The target is the tetrapyrrole biosynthesis glutamyl-tRNA reductase dimerisation domain-containing protein from Candidatus Giovannonibacteria.

Target sequence: MENNKNKLIEFLKIEKLPAKEREEILEKAEKRLNQVLINVIVENISDEDAIKIKKAMDGSDLRNIEEITAEITSKVPGLANKIEIAITEEMARFRTALNG

Starting minibinder sequence: DEEDEDLQFILFIIAVLALMMPPAEAAELRKQVRQIIENDGDEEELEELIEAFIDRQSDMSPEVVVALFVFLFGRRSRRRR

The predicted pose of the binder on its target:
């Protein structure tokens, strides 16, 4: 738990910043990765399936959100690899913006 | 409302995490998520589950692991404030 957060701080090279500033950077990183993840998934599924996920997300049935998302995303060949690539590229850009 | 949106997003992230692990691990993750939901568990319980399953993955790339921890620690920080 603490070790994993330290790994993240070290990866971003923000260990010398004040704790408040580190938390703000983590929040910004989360928002950027959030958008990247959503975009990759939406670009790789049909509009019909994207609507199904959105409707599940807007509903109150929590089990339905996980079930619908898993069903749709598991049908897409190579999606895990595409997500990995997109996330890796965004993390690299984020580190460069912070330090560069 | 805002707390419902965070829980909904966490469940979305769990579905994505299951893509990145072997089928037996994915099935176990989904089983434990179902149990937490059925027992009226909260987002903190789901976040702890995510972290535990990430720690078990030996073949997951460091960049993906870091990104998943960004999702975990970025959201946890906002909600606790």
């Amino acid at each position: 738990m603490e070790n994993n957060k330290n790994k993240l701080i070290e990866f971003l090279k923000i260990e010398k910043l004040p704790a408040k500033e580190r938390e703000e950077i983590l929040e910004k990183a989360e928002k950027r990765l959030n958008q990247v993840l959503i975009n990759v998934i939406v670009e790789n599924i049909s509009d019909e399936d994207a609507i199904k996920i959105k409707k599940a997300m807007d509903g109150s049935d929590l089990r339905n959100i996980e079930e619908i998302t898993a069903e749709i995303t598991s049908k897409v060949p190579g999606l895990a690899n595409k997500i990995e690539i997109a996330i890796t590229e965004e993390m690299a850009r984020f580190r460069t913006a912070l330090n560069g | 409302d805002e707390e419902d949106e965070d829980l909904q997003f966490i469940l979305f992230i769990i579905a994505v995490l299951a893509l990145m692990m072997p089928p037996a691990e994915a099935a176990e993750l989904r089983k434990q998520v179902r149990q937490i939901i059925e027992n009226d568990g909260d987002e903190e319980e789901l976040e702890e589950l995510i972290e535990a399953f990430i720690d078990r993955q030996s073949d997951m790339s460091p960049e993906v692991v870091v990104a998943l921890f960004v999702f975990l620690f970025g959201r946890r920080s906002r909600r606790r404030r």

All structures and effects described here come from computational prediction, and real binding may differ.

Where the binder takes L to G at position 7, F to L at position 9 and V to L at position 16, all in its first helix, predicted affinity slips. Binder L9 still meets target N34, and L16 reaches target I41 as well as L37. G7, however, has no side chain to rest on target L62. That loss, along with glycine's poor fit in helices, may outweigh the added reach.

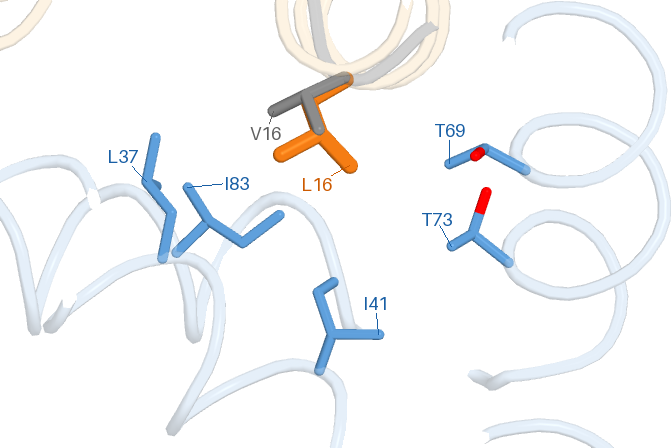
V to L at position 16 near target L37 and I41, with the old side chain gray, the new one orange and target residues blue. Throughout, dashed lines are the polar contacts of just the one model drawn; the description keeps to bonds found in a majority of the models.

In the computational screen, I to V at position 14, E to Q at position 38 and E to D at position 51 are predicted to weaken binding. Binder V14 settles against target E66, while position 38 stays unengaged. The shorter D51 trades a hydrogen bond to target N4 for one to the backbone of M1, perhaps a less firm anchor at the chain's end.

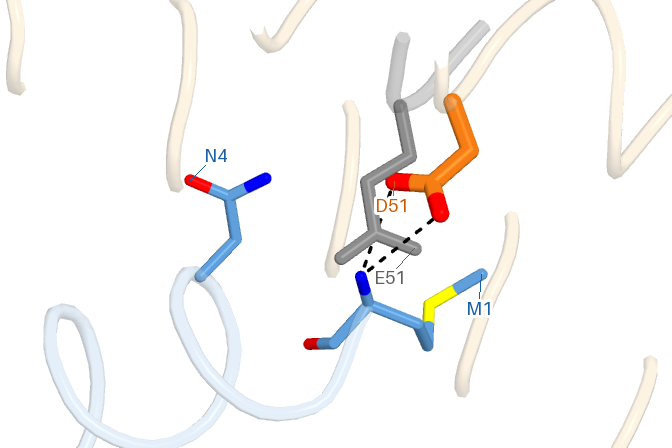
E to D at position 51, beside target M1 and N4.

Swap in V to M at position 66, F to R at position 69 and G to V at position 74, and the binder is predicted to end up stronger. All lie in its fourth helix. M66 extends from target F11 to K7 and L8. R69 hydrogen-bonds to target N4, which phenylalanine only lay against, despite sitting near the positive K7. V74 nestles against target L26, E27 and E30, which glycine hardly reached. Fuller packing probably helps, though the credit cannot be divided. This candidate becomes the template.

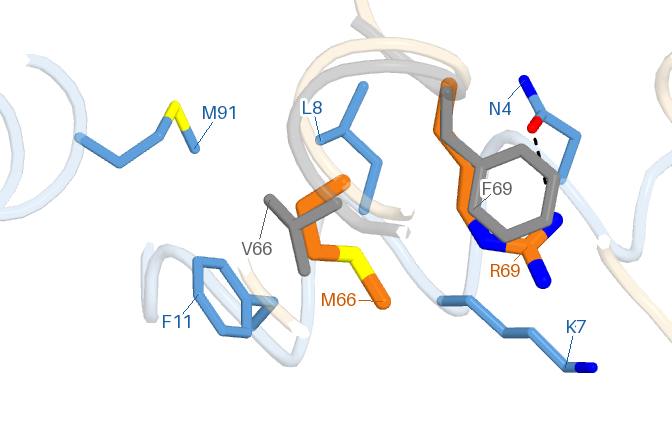
F to R at position 69 and V to M at position 66, with target N4, K7, L8 and F11.

R to E at position 34, R to H at position 78 and R to P at position 80, versus the template: weaker, by prediction. Binder E34 removes a like-charge pairing with target R63 but finds no partner, H78 hydrogen-bonds to target E27, and P80 makes no lasting contact. Binder I37 also leaves target L62, which may cost more than these changes return.

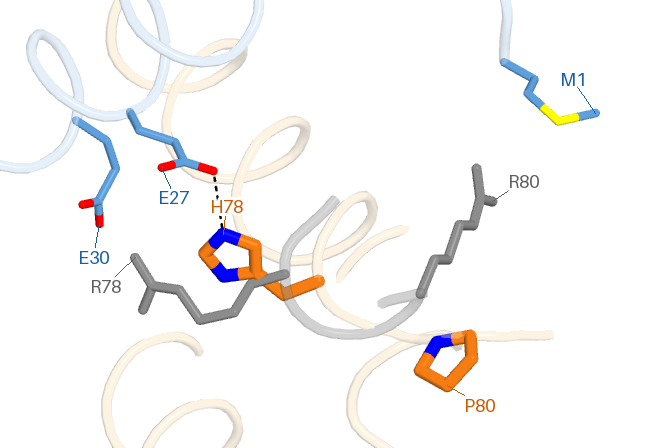
R to H at position 78 and R to P at position 80, with target M1, E27 and E30.

In silico, the candidate with M to V at position 20 has an affinity on par with the template. Valine touches the same target residues as methionine, A80, I83 and E84, suggesting that a smaller hydrophobic side chain suffices here. The template keeps methionine.

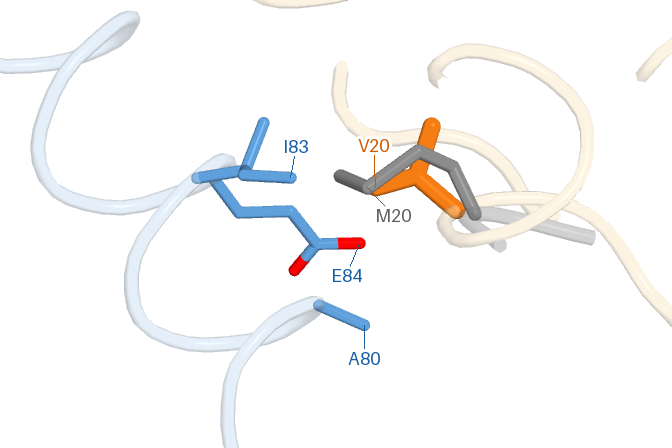
M to V at position 20, facing target A80, I83 and E84.

Under L to E at position 72, the binder's predicted affinity moves downward. Leucine only grazes target N4, and glutamate has no stable contact. The effect may be indirect, since binder R69, a helical turn away, loses its backbone hydrogen bond to target N4 and its packing against K7.

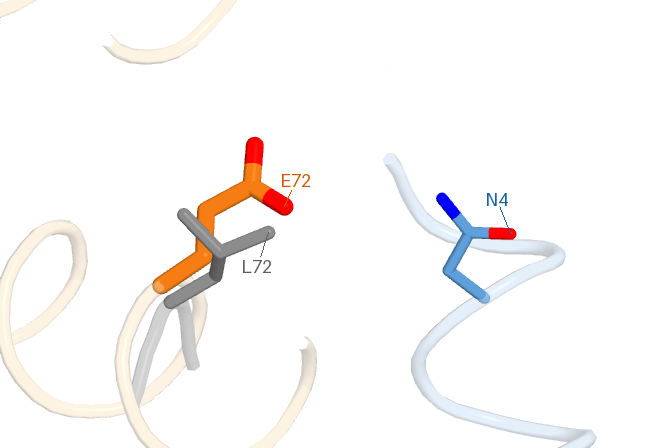
L to E at position 72, near target N4.

Where A to H at position 15 is made, modelled affinity drops. Alanine fits against target E66, T69 and A70. Histidine gains a hydrogen bond to target T73 but leaves E66, while binder F12 loses target M57 and T69, and binder Q8 loses I65. The ring probably props apart helices that alanine lets sit close.

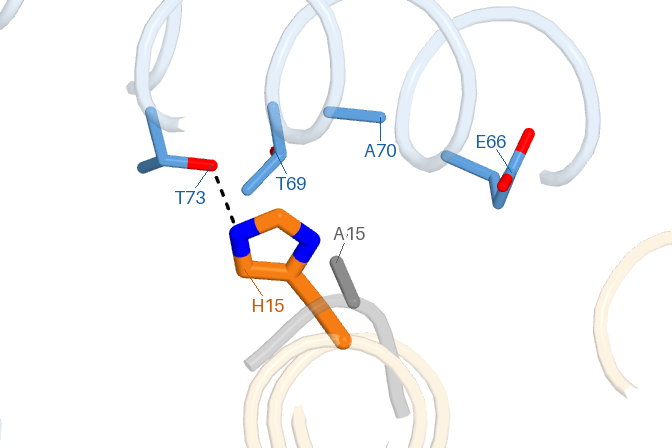
A to H at position 15, among target E66, T69, A70 and T73.

In the screen, R to Q at position 30, E to K at position 38 and F to L at position 71 are predicted to reduce binding. Binder Q30 turns a salt bridge with target E66 into a hydrogen bond. K38 finds no partner and puts positive charge in the vicinity of target R63. L71 keeps target L33 and N34 but loses E30. Any of these could contribute.

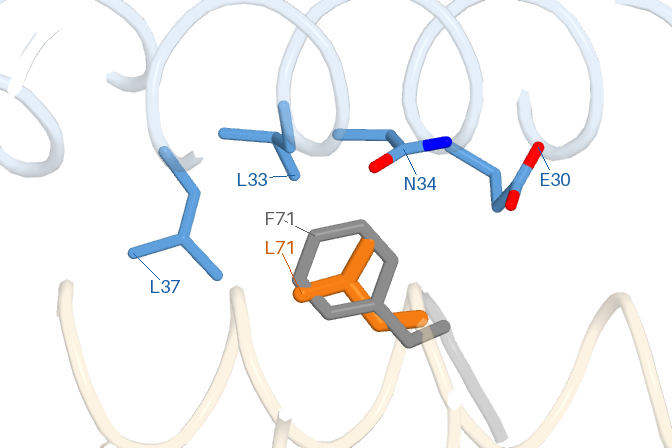
F to L at position 71, with target E30, L33, N34 and L37.

Swap in Q to K at position 8 and the model gives a stronger binder. Lysine preserves the packing against target M57 and I65 and adds hydrogen bonds to the backbone of M57 and G59. Its positive tip likely suits the carbonyl oxygens exposed where a target helix turns into a loop. This candidate is the new template.

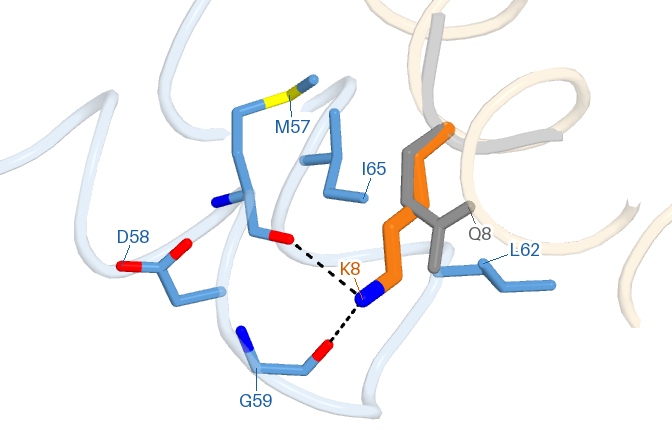
Q to K at position 8, beside target M57, G59 and I65.

M to A at position 66, V to I at position 70 and F to R at position 71, against the template: predicted to be weaker. Binder A66 retains target F11 but cannot reach L8, and I70 exchanges target L33 for M91. R71 gains a salt bridge with target E30, which apparently does not make up for the altered hydrophobic packing.

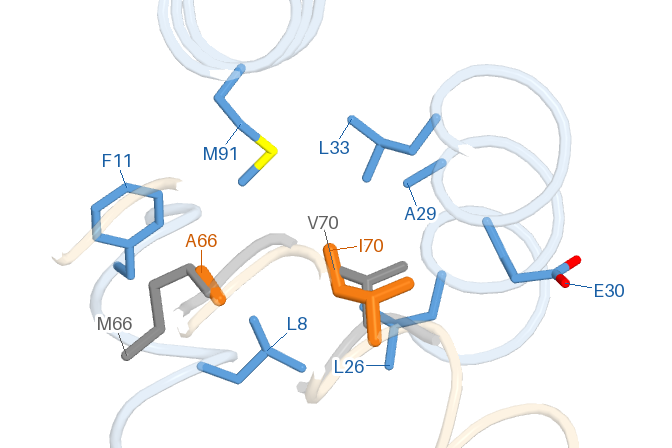
V to I at position 70 and M to A at position 66, with target L8, F11, L33 and M91.

In silico, F to E at position 73 leaves affinity level with the template. Glutamate still lies against target K5 and L8 but gives up E23 and L26, while binder S77 picks up a hydrogen bond to target E23. The ring seems dispensable, although the template retains it.

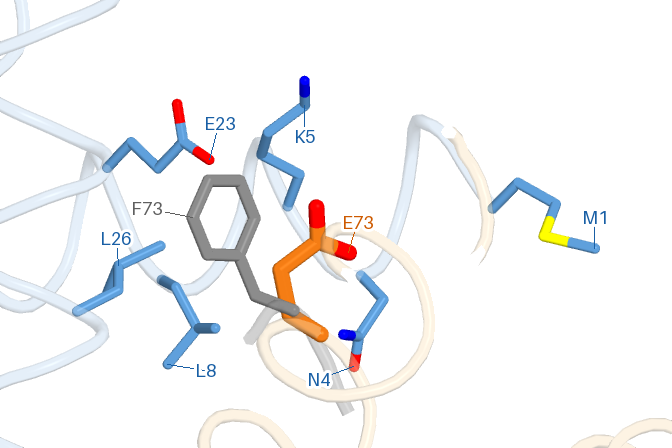
F to E at position 73, near target K5, L8, E23 and L26.

Under E to D at position 63, computed affinity does not appreciably move. Aspartate keeps the contacts with target T88 and M91 and adds a salt bridge to R95. Water may compete for that pair, limiting its value. The replacement is not carried forward.

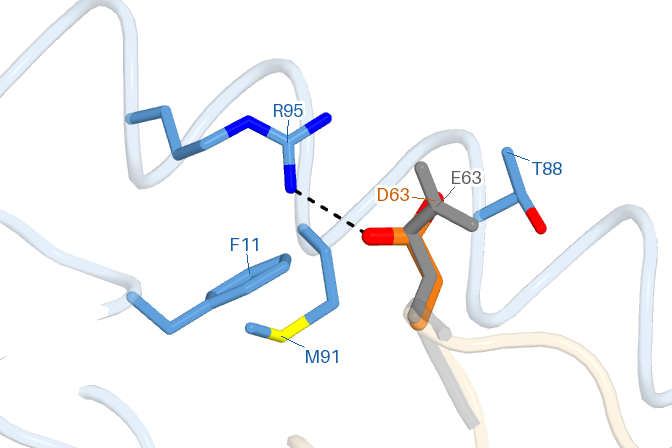
E to D at position 63, with target T88, M91 and R95.

Where L to I at position 19, V to L at position 74 and S to A at position 77 are made, predicted affinity falls. Binder I19 adds target S74 to its neighbours, L74 keeps the partners valine had, and A77 gives up a faint touch on target E23. These contacts explain little, though elsewhere binder D55 loses its salt bridge to target K7, and R69 its backbone hydrogen bond to N4.

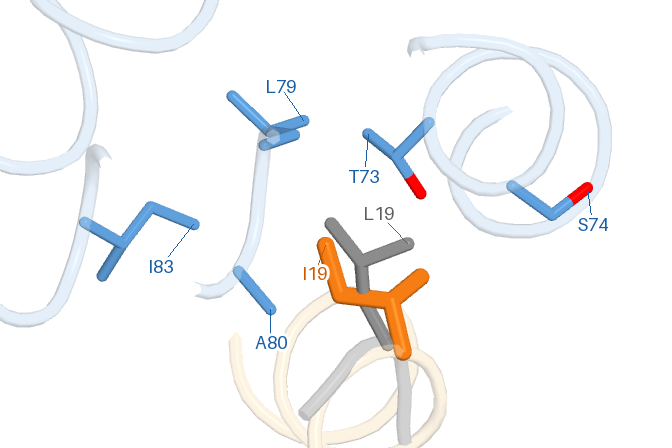
L to I at position 19, against target T73, S74, L79 and A80.

In the screen, F to M at position 12, R to K at position 30 and R to P at position 75 are predicted to weaken binding greatly. Binder F12 fills a largely hydrophobic pocket of target L37, I41, I53, M57 and T69, whereas methionine only skims the area. K30 and P75 forfeit salt bridges to target E66 and E30 respectively, and proline may also distort the fourth helix. The vacated pocket is a plausible cause, but is not tested alone.

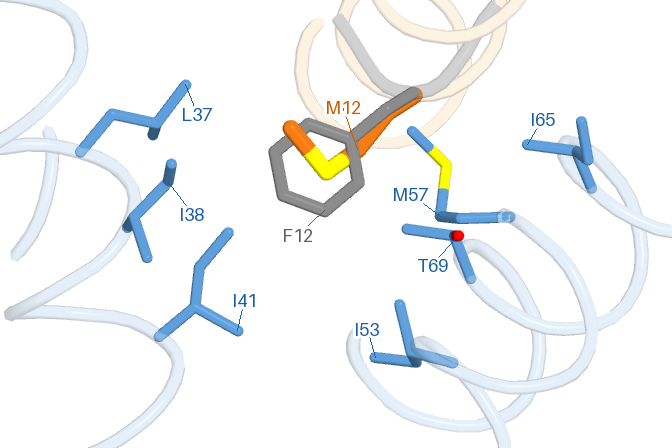
F to M at position 12, with target L37, I41, I53, M57 and T69.

Swap in M to F at position 20, E to D at position 38 and S to P at position 61, and the binder is expected to hold more tightly. F20 rests on target A80 and I83, where methionine met I83 and E84. D38 forms a salt bridge with target R63 that glutamate lacked. P61 keeps serine's contact with target E84 and may stiffen the loop before the fourth helix. All three enter the template, their separate effects unknown.

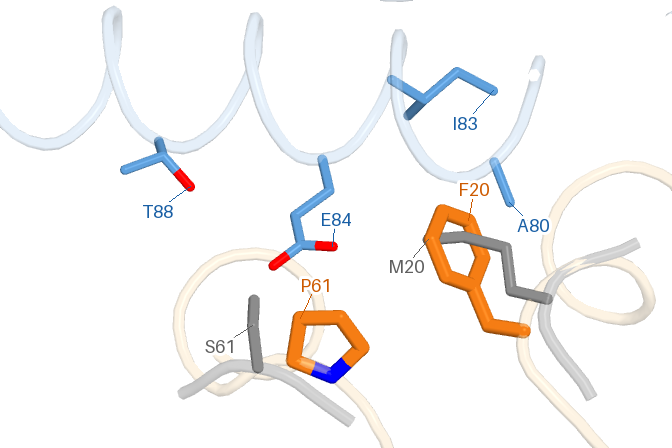
M to F at position 20 and S to P at position 61, near target A80, I83 and E84.

F to E at position 73, versus this updated template: equivalent in the prediction. Glutamate again holds target K5 and L8 while releasing E23 and L26, supporting the idea that this site is tolerant. Phenylalanine stays.

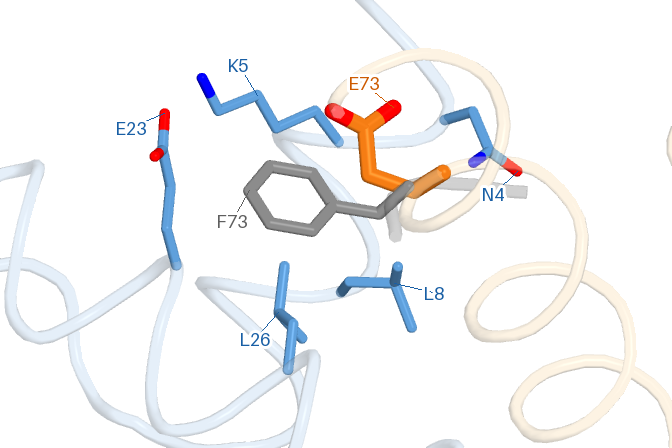
F to E at position 73, with target N4, K5, L8, E23 and L26.

The best design, predicted to bind far better than the start, is: DEEDEDLKFILFIIAVLALFMPPAEAAELRKQVRQIIDNDGDEEELEELIEAFIDRQSDMPPEVVMALRVFLFVRRSRRRR

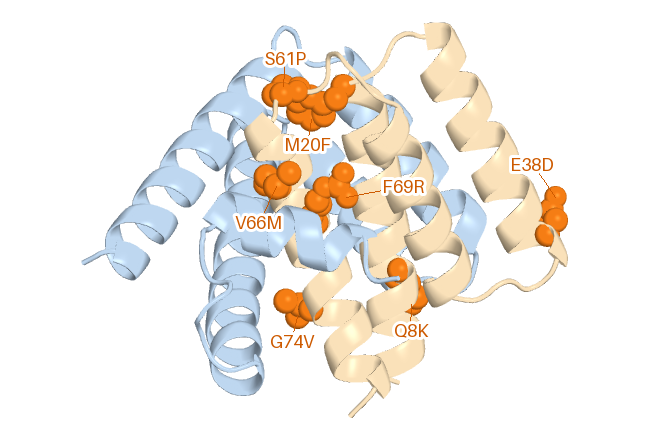
The final complex, with the target pale blue, the binder pale orange and side chains that differ from the start as orange spheres.

The predictions favor a binder that grips this target mainly with its first and fourth helices. On the first, they favor an aromatic ring in the pocket at position 12, a small side chain at 15, and lysine at 8 to meet the target backbone. Hydrophobic side chains suit positions 7, 11, 19 and 20. On the fourth, they favor M66, V70 and V74 for packing, R69 for hydrogen bonding to target N4, and leucine over glutamate at 72, with proline in the preceding loop. Around this core, binder R30, D38 and R75 pair with target E66, R63 and E30 respectively.

Only the preferences at 8, 15 and 72 rest on single replacements; the others are inferred from contacts and grouped changes. Positions 20, 63 and 73 tolerate some variation. The predictions argue against crowding position 15, emptying the pocket at 12, or giving up close packing for an extra hydrogen bond or salt bridge.